Side-chain replacements in a minibinder against a Naegleria EF1B exchange domain

The site posed a problem of mixed chemistry: acidic loops lay beside exposed hydrophobic side chains, and one binder surface had to accommodate both. The target was the Naegleria translation elongation factor EF1B beta/delta subunit guanine nucleotide exchange domain-containing protein, possibly a single domain of it. All structures and effects on binding came from computation, not measurement.

Target sequence: MAPKITKSQLILLVKPDLPDGPEDETAEQMNQRMDQHLADLEKRIRDISIEFLEWGEIRKEDFAFGLKVLRVVATIHDDSKVSLDKVTGLFYNEEEDEPVMEGVSSCEVEAWNKL

Starting binder sequence: DPDDLLPVGVHFRARRAPSGERRQRLRIYVRRGDRIRRLLAVEVPRSRSALLLELARRRARGLPREARRRIERAVRLGLGRAHADFFFTVRADQ

Backbone model:
Amino acid sequence: MAPKITKSQLILLVKPDLPDGPEDETAEQMNQRMDQHLADLEKRIRDISIEFLEWGEIRKEDFAFGLKVLRVVATIHDDSKVSLDKVTGLFYNEEEDEPVMEGVSSCEVEAWNKL
Amino acid sequence: DPDDLLPVGVHFRARRAPSGERRQRLRIYVRRGDRIRRLLAVEVPRSRSALLLELARRRARGLPREARRRIERAVRLGLGRAHADFFFTVRADQ
């Protein structure tokens, strides 16, 4: 009987840390800066290559006044060296309560599903 | 009417200096018409987080009374927290 590789899907909410913009910028200008910031974050996430970790859909979601988050789907191989904590740790250090990835303010787990 | 409203965002973030010192950053934004103004953007050592309340009070003095009260409450709730976001809207003439 061939071993079956089992996988888990992680859904993460990656909250940005948007740099300060020009004083008195318009709401539309801030939205455009946020969109570019999130696009840059997505590119950096996709550039992360870790064995047993596969990135899925990454999309922008509104969450509050002038702010957006990235909803990041990742698939990990169960029983590998890649854990939930390793994946969230790419963005935020829970033990030290501080960001890890530049341009990120926090990372929350929305869902963890066996596949 | 959106022009009668004053949306406010209050945001706390954990930061770390190159020396390794833990810091807390506070940013406060207000929307006036179609403009978003950065009312306050300051970073202090975590040990000095109480200073953030005084700084926020100073920068909010030109805002309507209800906005000042809600900013103060949001800042009190966020002091020392690594990540906190508060959003509210008041009438611009309040």

The 94-residue binder presented four strands to the target. Each variant was made from, and compared with, the best design so far, termed the incumbent. All replacements were in the binder.

1. R25L and R31E altered strand 2, where Arg25 formed a salt bridge with target Asp17 and Arg31 lay against target Phe65. The predicted effect was negative. No reliable binding mode emerged, perhaps because removing two positive charges and adding a negative one suited the acidic site poorly.

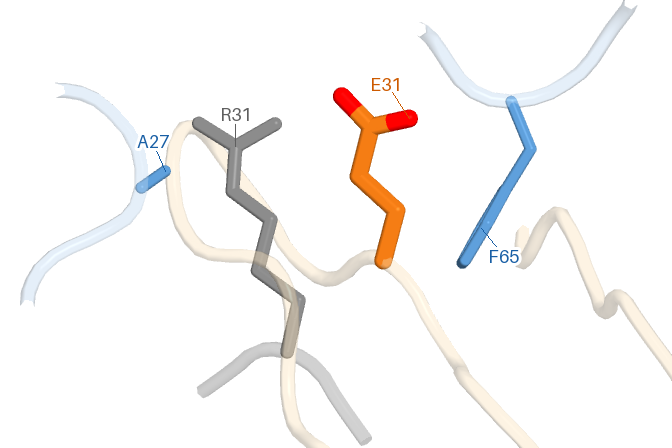
R31E near target Ala27 and Phe65, with the old side chain gray, the new one orange and target residues blue. These views use one predicted model apiece and draw its polar contacts as dashes; only those that persist from model to model count as bonds in the text.

2. I36V and R37W fell in strand 3. Ile36 paired its backbone with target Glu25 and contacted target Ala27 and Met30, while Arg37 grazed target Asp24. The variant was predicted to bind worse. Its placement was uncertain, and either reduced packing or lost charge could have contributed.

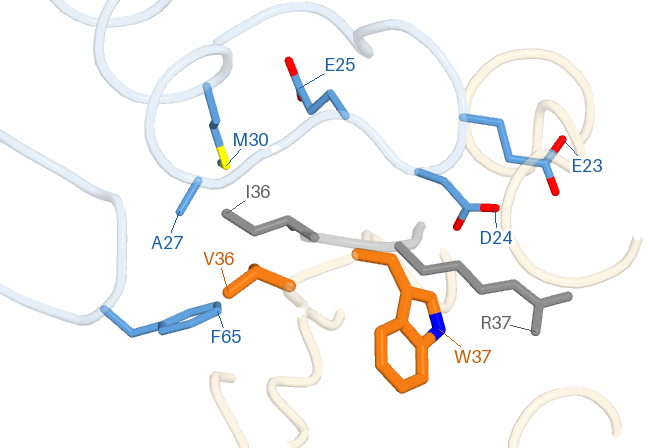
I36V and R37W overlaid on the earlier pose, with target Glu23 to Glu25, Ala27, Met30 and Phe65.

3. R13K and R38K exchanged two arginines for lysine. Arg13, in strand 1, hydrogen-bonded to target Ser105; Arg38, in strand 3, engaged target Asp20 and the Gly21 backbone. A loss was predicted, with no dependable pose. Charge was conserved, suggesting that arginine's shape or multiple hydrogen-bond donors mattered at one or both positions.

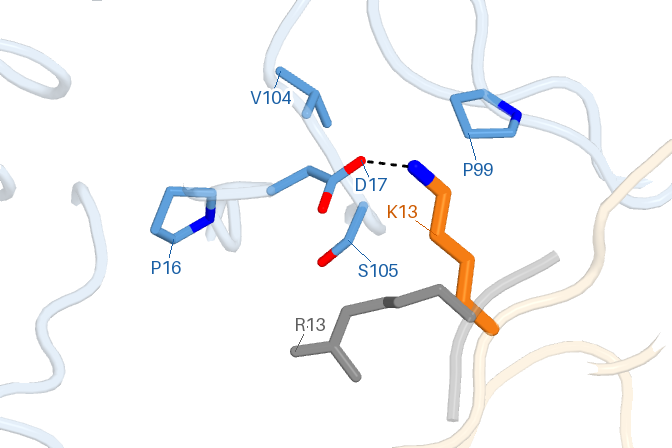
R13K near target Asp17, Pro99, Val104 and Ser105.

4. I36V alone shortened the side chain resting on target Ala27 and Met30. It was predicted to be harmful. The complex was poorly defined; in this background, the missing carbon may have been needed for packing.

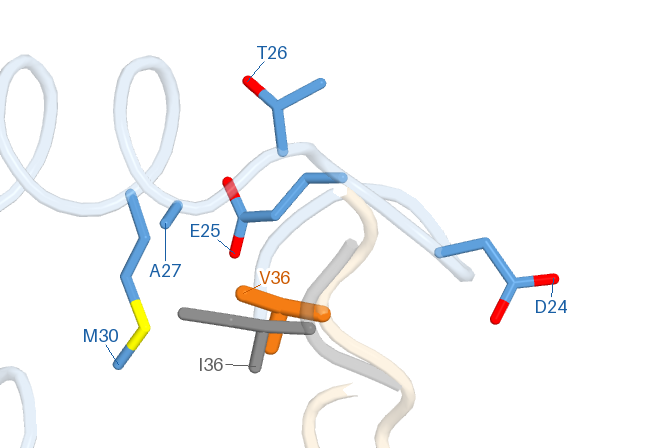
I36V overlaid on the earlier pose, with target Glu25, Ala27 and Met30.

5. R15Q and R16K changed strand 1, where Arg15 formed a salt bridge with target Asp17, and Arg16 with target Glu96 and Glu98. Binding was predicted to be worse. The new contacts were unresolved, but neutral glutamine could not have kept the first ion pair.

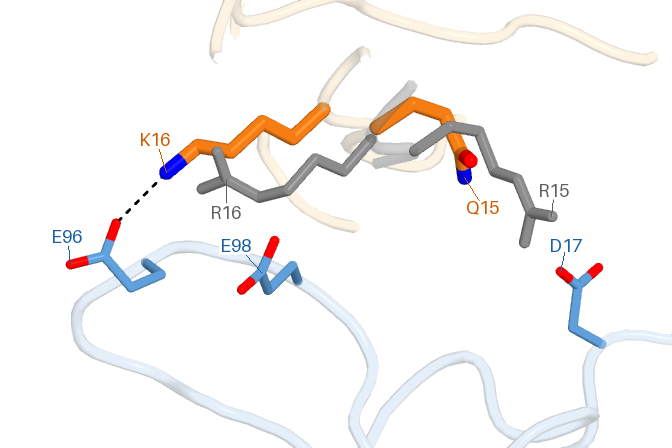
R15Q and R16K with target Asp17, Glu96 and Glu98.

6. Y29L and R31K replaced two strand 2 neighbors of target Phe65, of which Tyr29 also hydrogen-bonded to target Asp20. The pair gave a predicted gain and became the incumbent. Both new residues contacted Phe65, and Leu29 reached target Met30, suggesting a better hydrophobic fit. Elsewhere, binder Asp85 gained a salt bridge with target Lys15, binder His83 traded Lys15 for target Tyr92, and binder Arg35 bonded to the target Asp24 backbone.

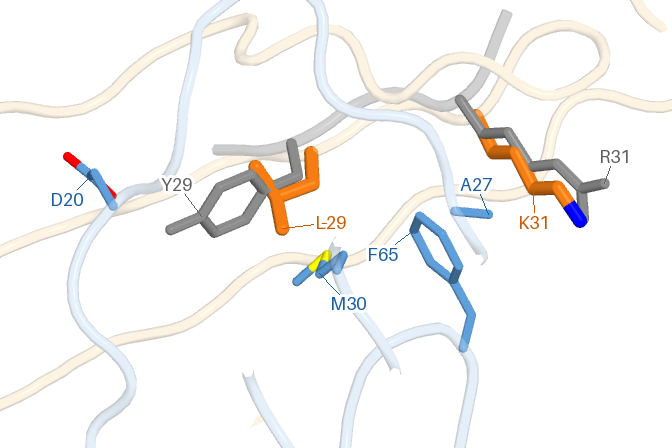
Y29L and R31K with target Asp20, Ala27, Met30 and Phe65.

7. R13K and D85S replaced an arginine lying against target Ser105 and the strand 4 partner of target Lys15. The predicted effect was strongly negative, and no pose could be trusted. Loss of the Lys15 salt bridge was a plausible cause, though not an isolated one.

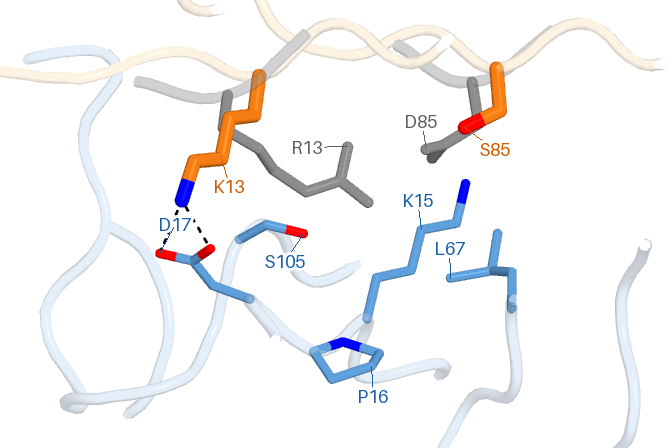
R13K and D85S with target Lys15, Asp17, Leu67 and Ser105.

8. L29F introduced a ring where leucine touched target Met30 and Phe65. This was predicted to be harmful, and left the binding mode unclear. Together with the earlier tyrosine, it suggested that the space suited a smaller aliphatic side chain.

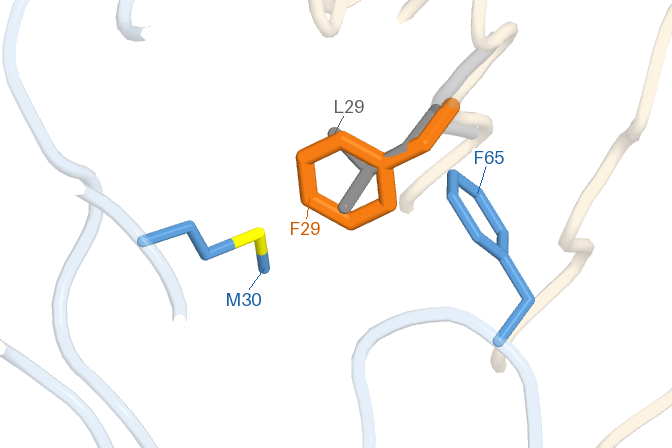
L29F with target Met30 and Phe65.

9. R13E, R25A, K31R and R38K were combined. Arg13, Lys31 and Arg38 contacted target Ser105, Phe65 and Asp20–Gly21, respectively, while Arg25 had no persistent partner in this incumbent. A large loss was predicted. No credible complex formed, possibly because of the reduced positive charge.

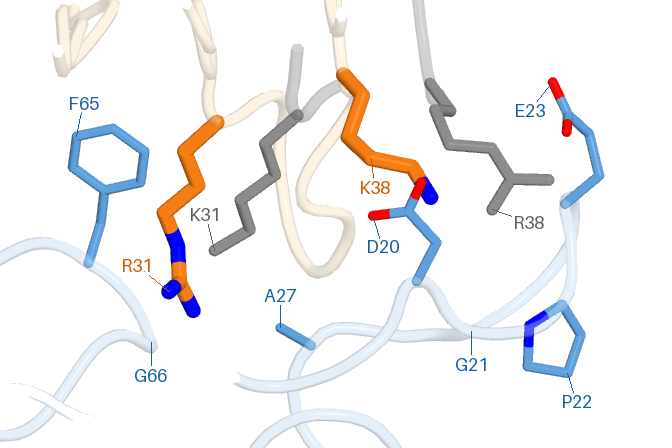
R38K and K31R with target Asp20 to Glu23 and Phe65.

10. V8D changed a strand 1 residue that only brushed target Phe65. The variant was predicted to bind worse and could not be placed reliably. So marginal a contact did not explain the result, although aspartate generally favors strands less than valine does.

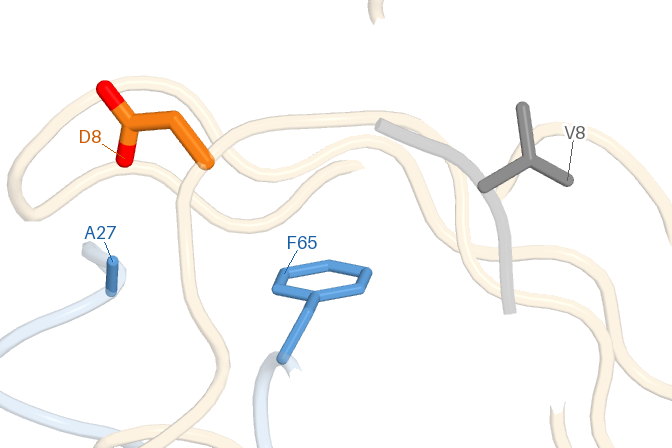
V8D overlaid on the earlier pose, with target Ala27 and Phe65.

11. P7T and R13N altered strand 1, where Pro7 lay against target Phe65 and Arg13 against target Ser105. The predicted gain was large, and both were carried forward. Thr7 retained the Phe65 contact, and Asn13 hydrogen-bonded to Ser105. Binder Arg35 exchanged its backbone bond for a salt bridge with target Asp24 and touched Glu25, while binder Arg38 paired backbones with target Glu23. A more regular strand without proline, a better-fitting amide, or both may have been responsible.

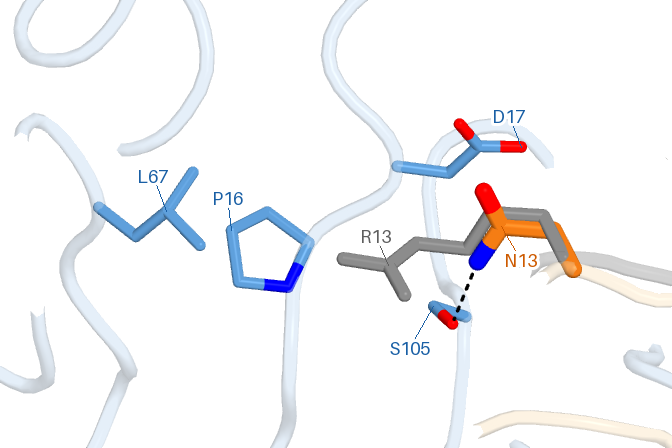
R13N with target Pro16, Asp17, Leu67 and Ser105.

12. H11L replaced the strand 1 histidine resting on target Leu67. It was predicted to be helpful and was retained. Leu11 kept the same partner, so the benefit probably came from matching a nonpolar surface with a nonpolar side chain.

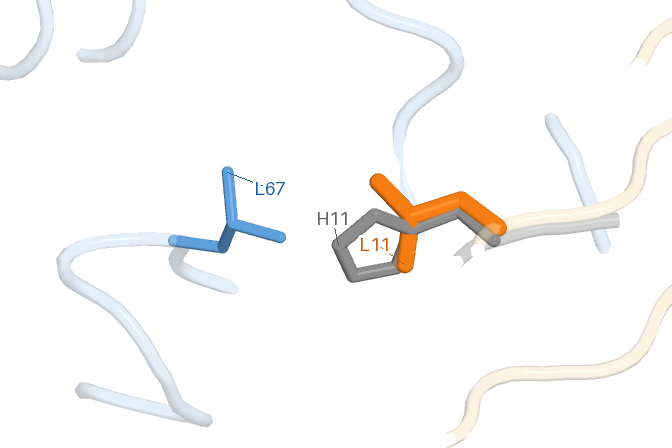
H11L with target Leu67.

13. G9V, N13K, R22H and R35H spanned three strands. Gly9 skimmed target Phe65, Asn13 bonded to target Ser105, and Arg22 and Arg35 formed salt bridges with target Glu96 and Asp24, respectively. The set was predicted to be very harmful. Its contacts were indeterminate, but mostly neutral histidines were unlikely to sustain either ion pair.

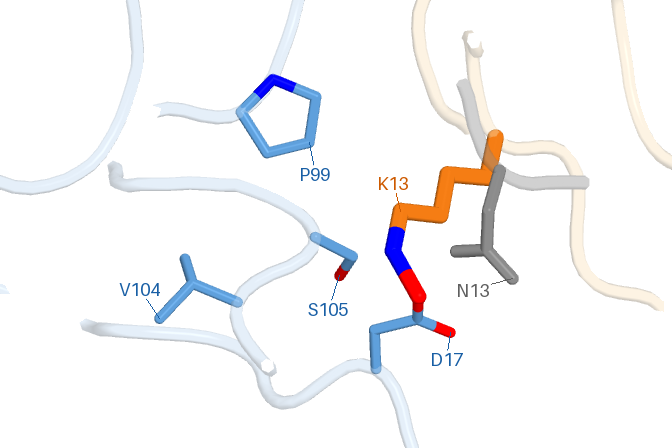
N13K near target Asp17, Pro99, Val104 and Ser105.

14. N13L, R16G, R37E and F87Q came together. Asn13 bonded to target Ser105, Arg16 paired with target Glu98, Arg37 grazed target Glu23 and Asp24, and Phe87, in strand 4, covered target Phe63, Ala64, Phe65 and Leu67. Binding was predicted to be much worse, with no convincing pose. Polar pairing and hydrophobic burial probably both suffered.

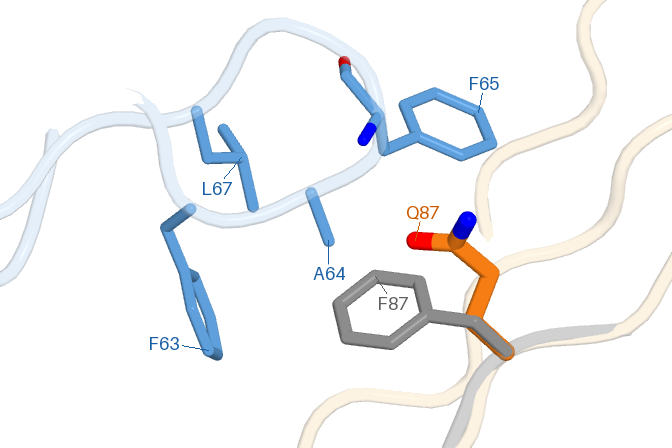
F87Q overlaid on the earlier pose, with target Phe63, Ala64, Phe65 and Leu67.

15. G9A, I36V, A41S and R91P were made together. Gly9 and Ala41 (strand 3) barely reached target Phe65 and Asp20, respectively. Ile36 contacted target Glu25, Ala27, Met30 and Phe65, and Arg91 had no lasting partner. The predicted effect was positive, and all four entered the incumbent. Ala9 packed against Phe65, Ser41 hydrogen-bonded to Asp20, Val36 kept isoleucine's contacts, and Pro91 made no stable contact. The two added interactions may have outweighed any cost of valine, or the changed background may have removed that cost.

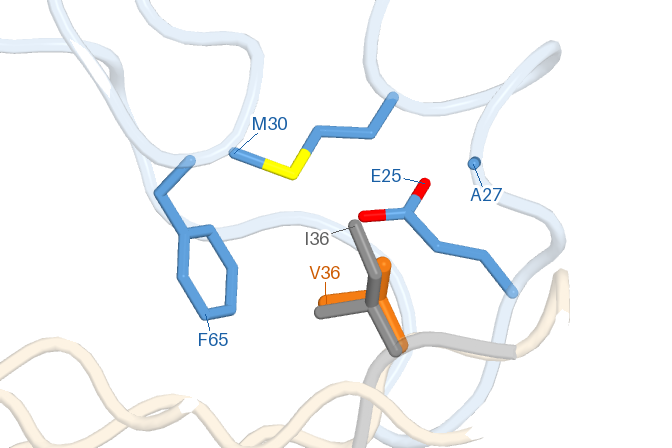
I36V with target Glu25, Ala27, Met30 and Phe65.

16. K31M removed the charge from a side chain lying on target Phe65. It was predicted to be harmless but no better, so the incumbent stood. Met31 kept the contact, suggesting that lysine had served mainly through its aliphatic stem.

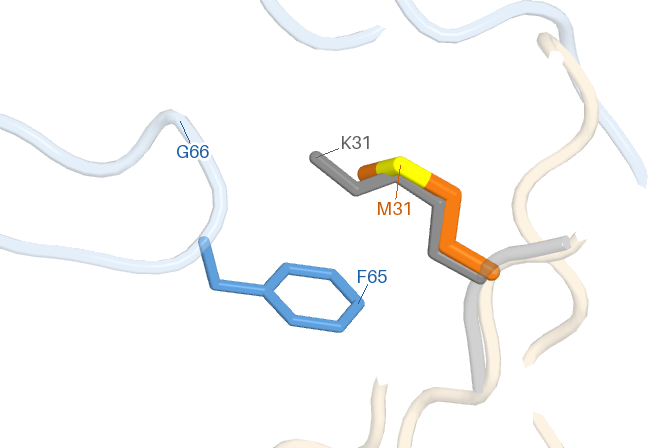
K31M with target Phe65 and Gly66.

17. A9L and D85E enlarged Ala9, which touched target Phe65, and Asp85, which engaged target Lys15 and Phe63. The predicted effect was neutral, and neither was kept. Glu85 preserved both contacts, Leu9 additionally reached target Leu67, and binder Leu29 regained target Met30. Binder Phe87, however, lost Phe63 and Leu67, so packing appeared to have been redistributed rather than increased.

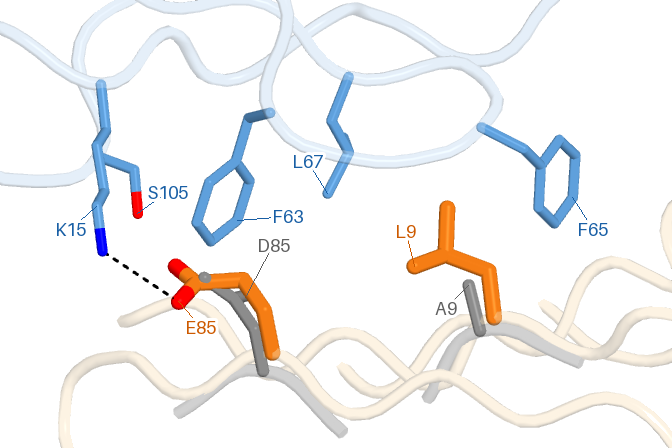
A9L and D85E with target Lys15, Phe63, Phe65 and Leu67.

The best design was variant 15, which carried P7T, G9A, H11L, R13N, Y29L, R31K, I36V, A41S and R91P. It was predicted to bind far better than the starting design, through a confidently modelled interface.

Final binder sequence: DPDDLLTVAVLFNARRAPSGERRQRLRILVKRGDRVRRLLSVEVPRSRSALLLELARRRARGLPREARRRIERAVRLGLGRAHADFFFTVPADQ

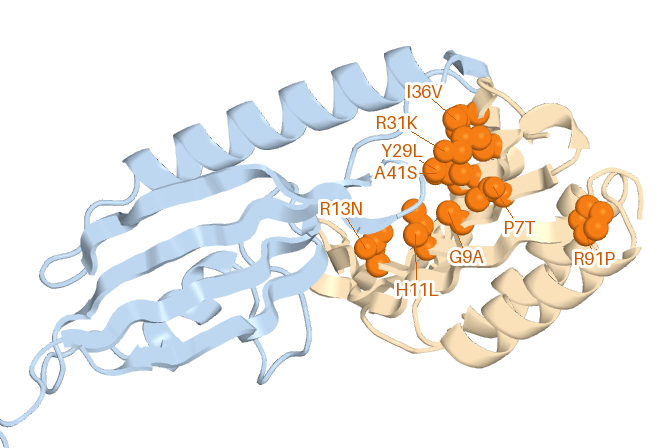
The final complex, with the target pale blue, the binder pale orange and side chains differing from the start as orange spheres.

The predictions favored covering target Phe65, Leu67 and Met30 with mostly nonpolar binder surface: Thr7, Ala9, Leu11, Leu29, Val36, Phe87 and a long chain, lysine or methionine, at 31. Around the acidic residues they favored binder arginines, with Arg15, Arg25 and Arg27 at target Asp17, Arg16 at Glu98, Arg22 at Glu96 and Arg35 at Asp24. Binder positions 34, 36 and 38 paired backbones with target Ala27, Glu25 and Glu23. The preferred design also set an acid at 85 against target Lys15, and small polar residues, Asn13 and Ser41, against target Ser105 and Asp20. Many of these preferences rested on combined replacements or modelled contacts alone. The predictions disfavored phenylalanine at 29, aspartate at 8, valine at 36 as a lone change to the starting design, and combinations that stripped several positive charges from the binder.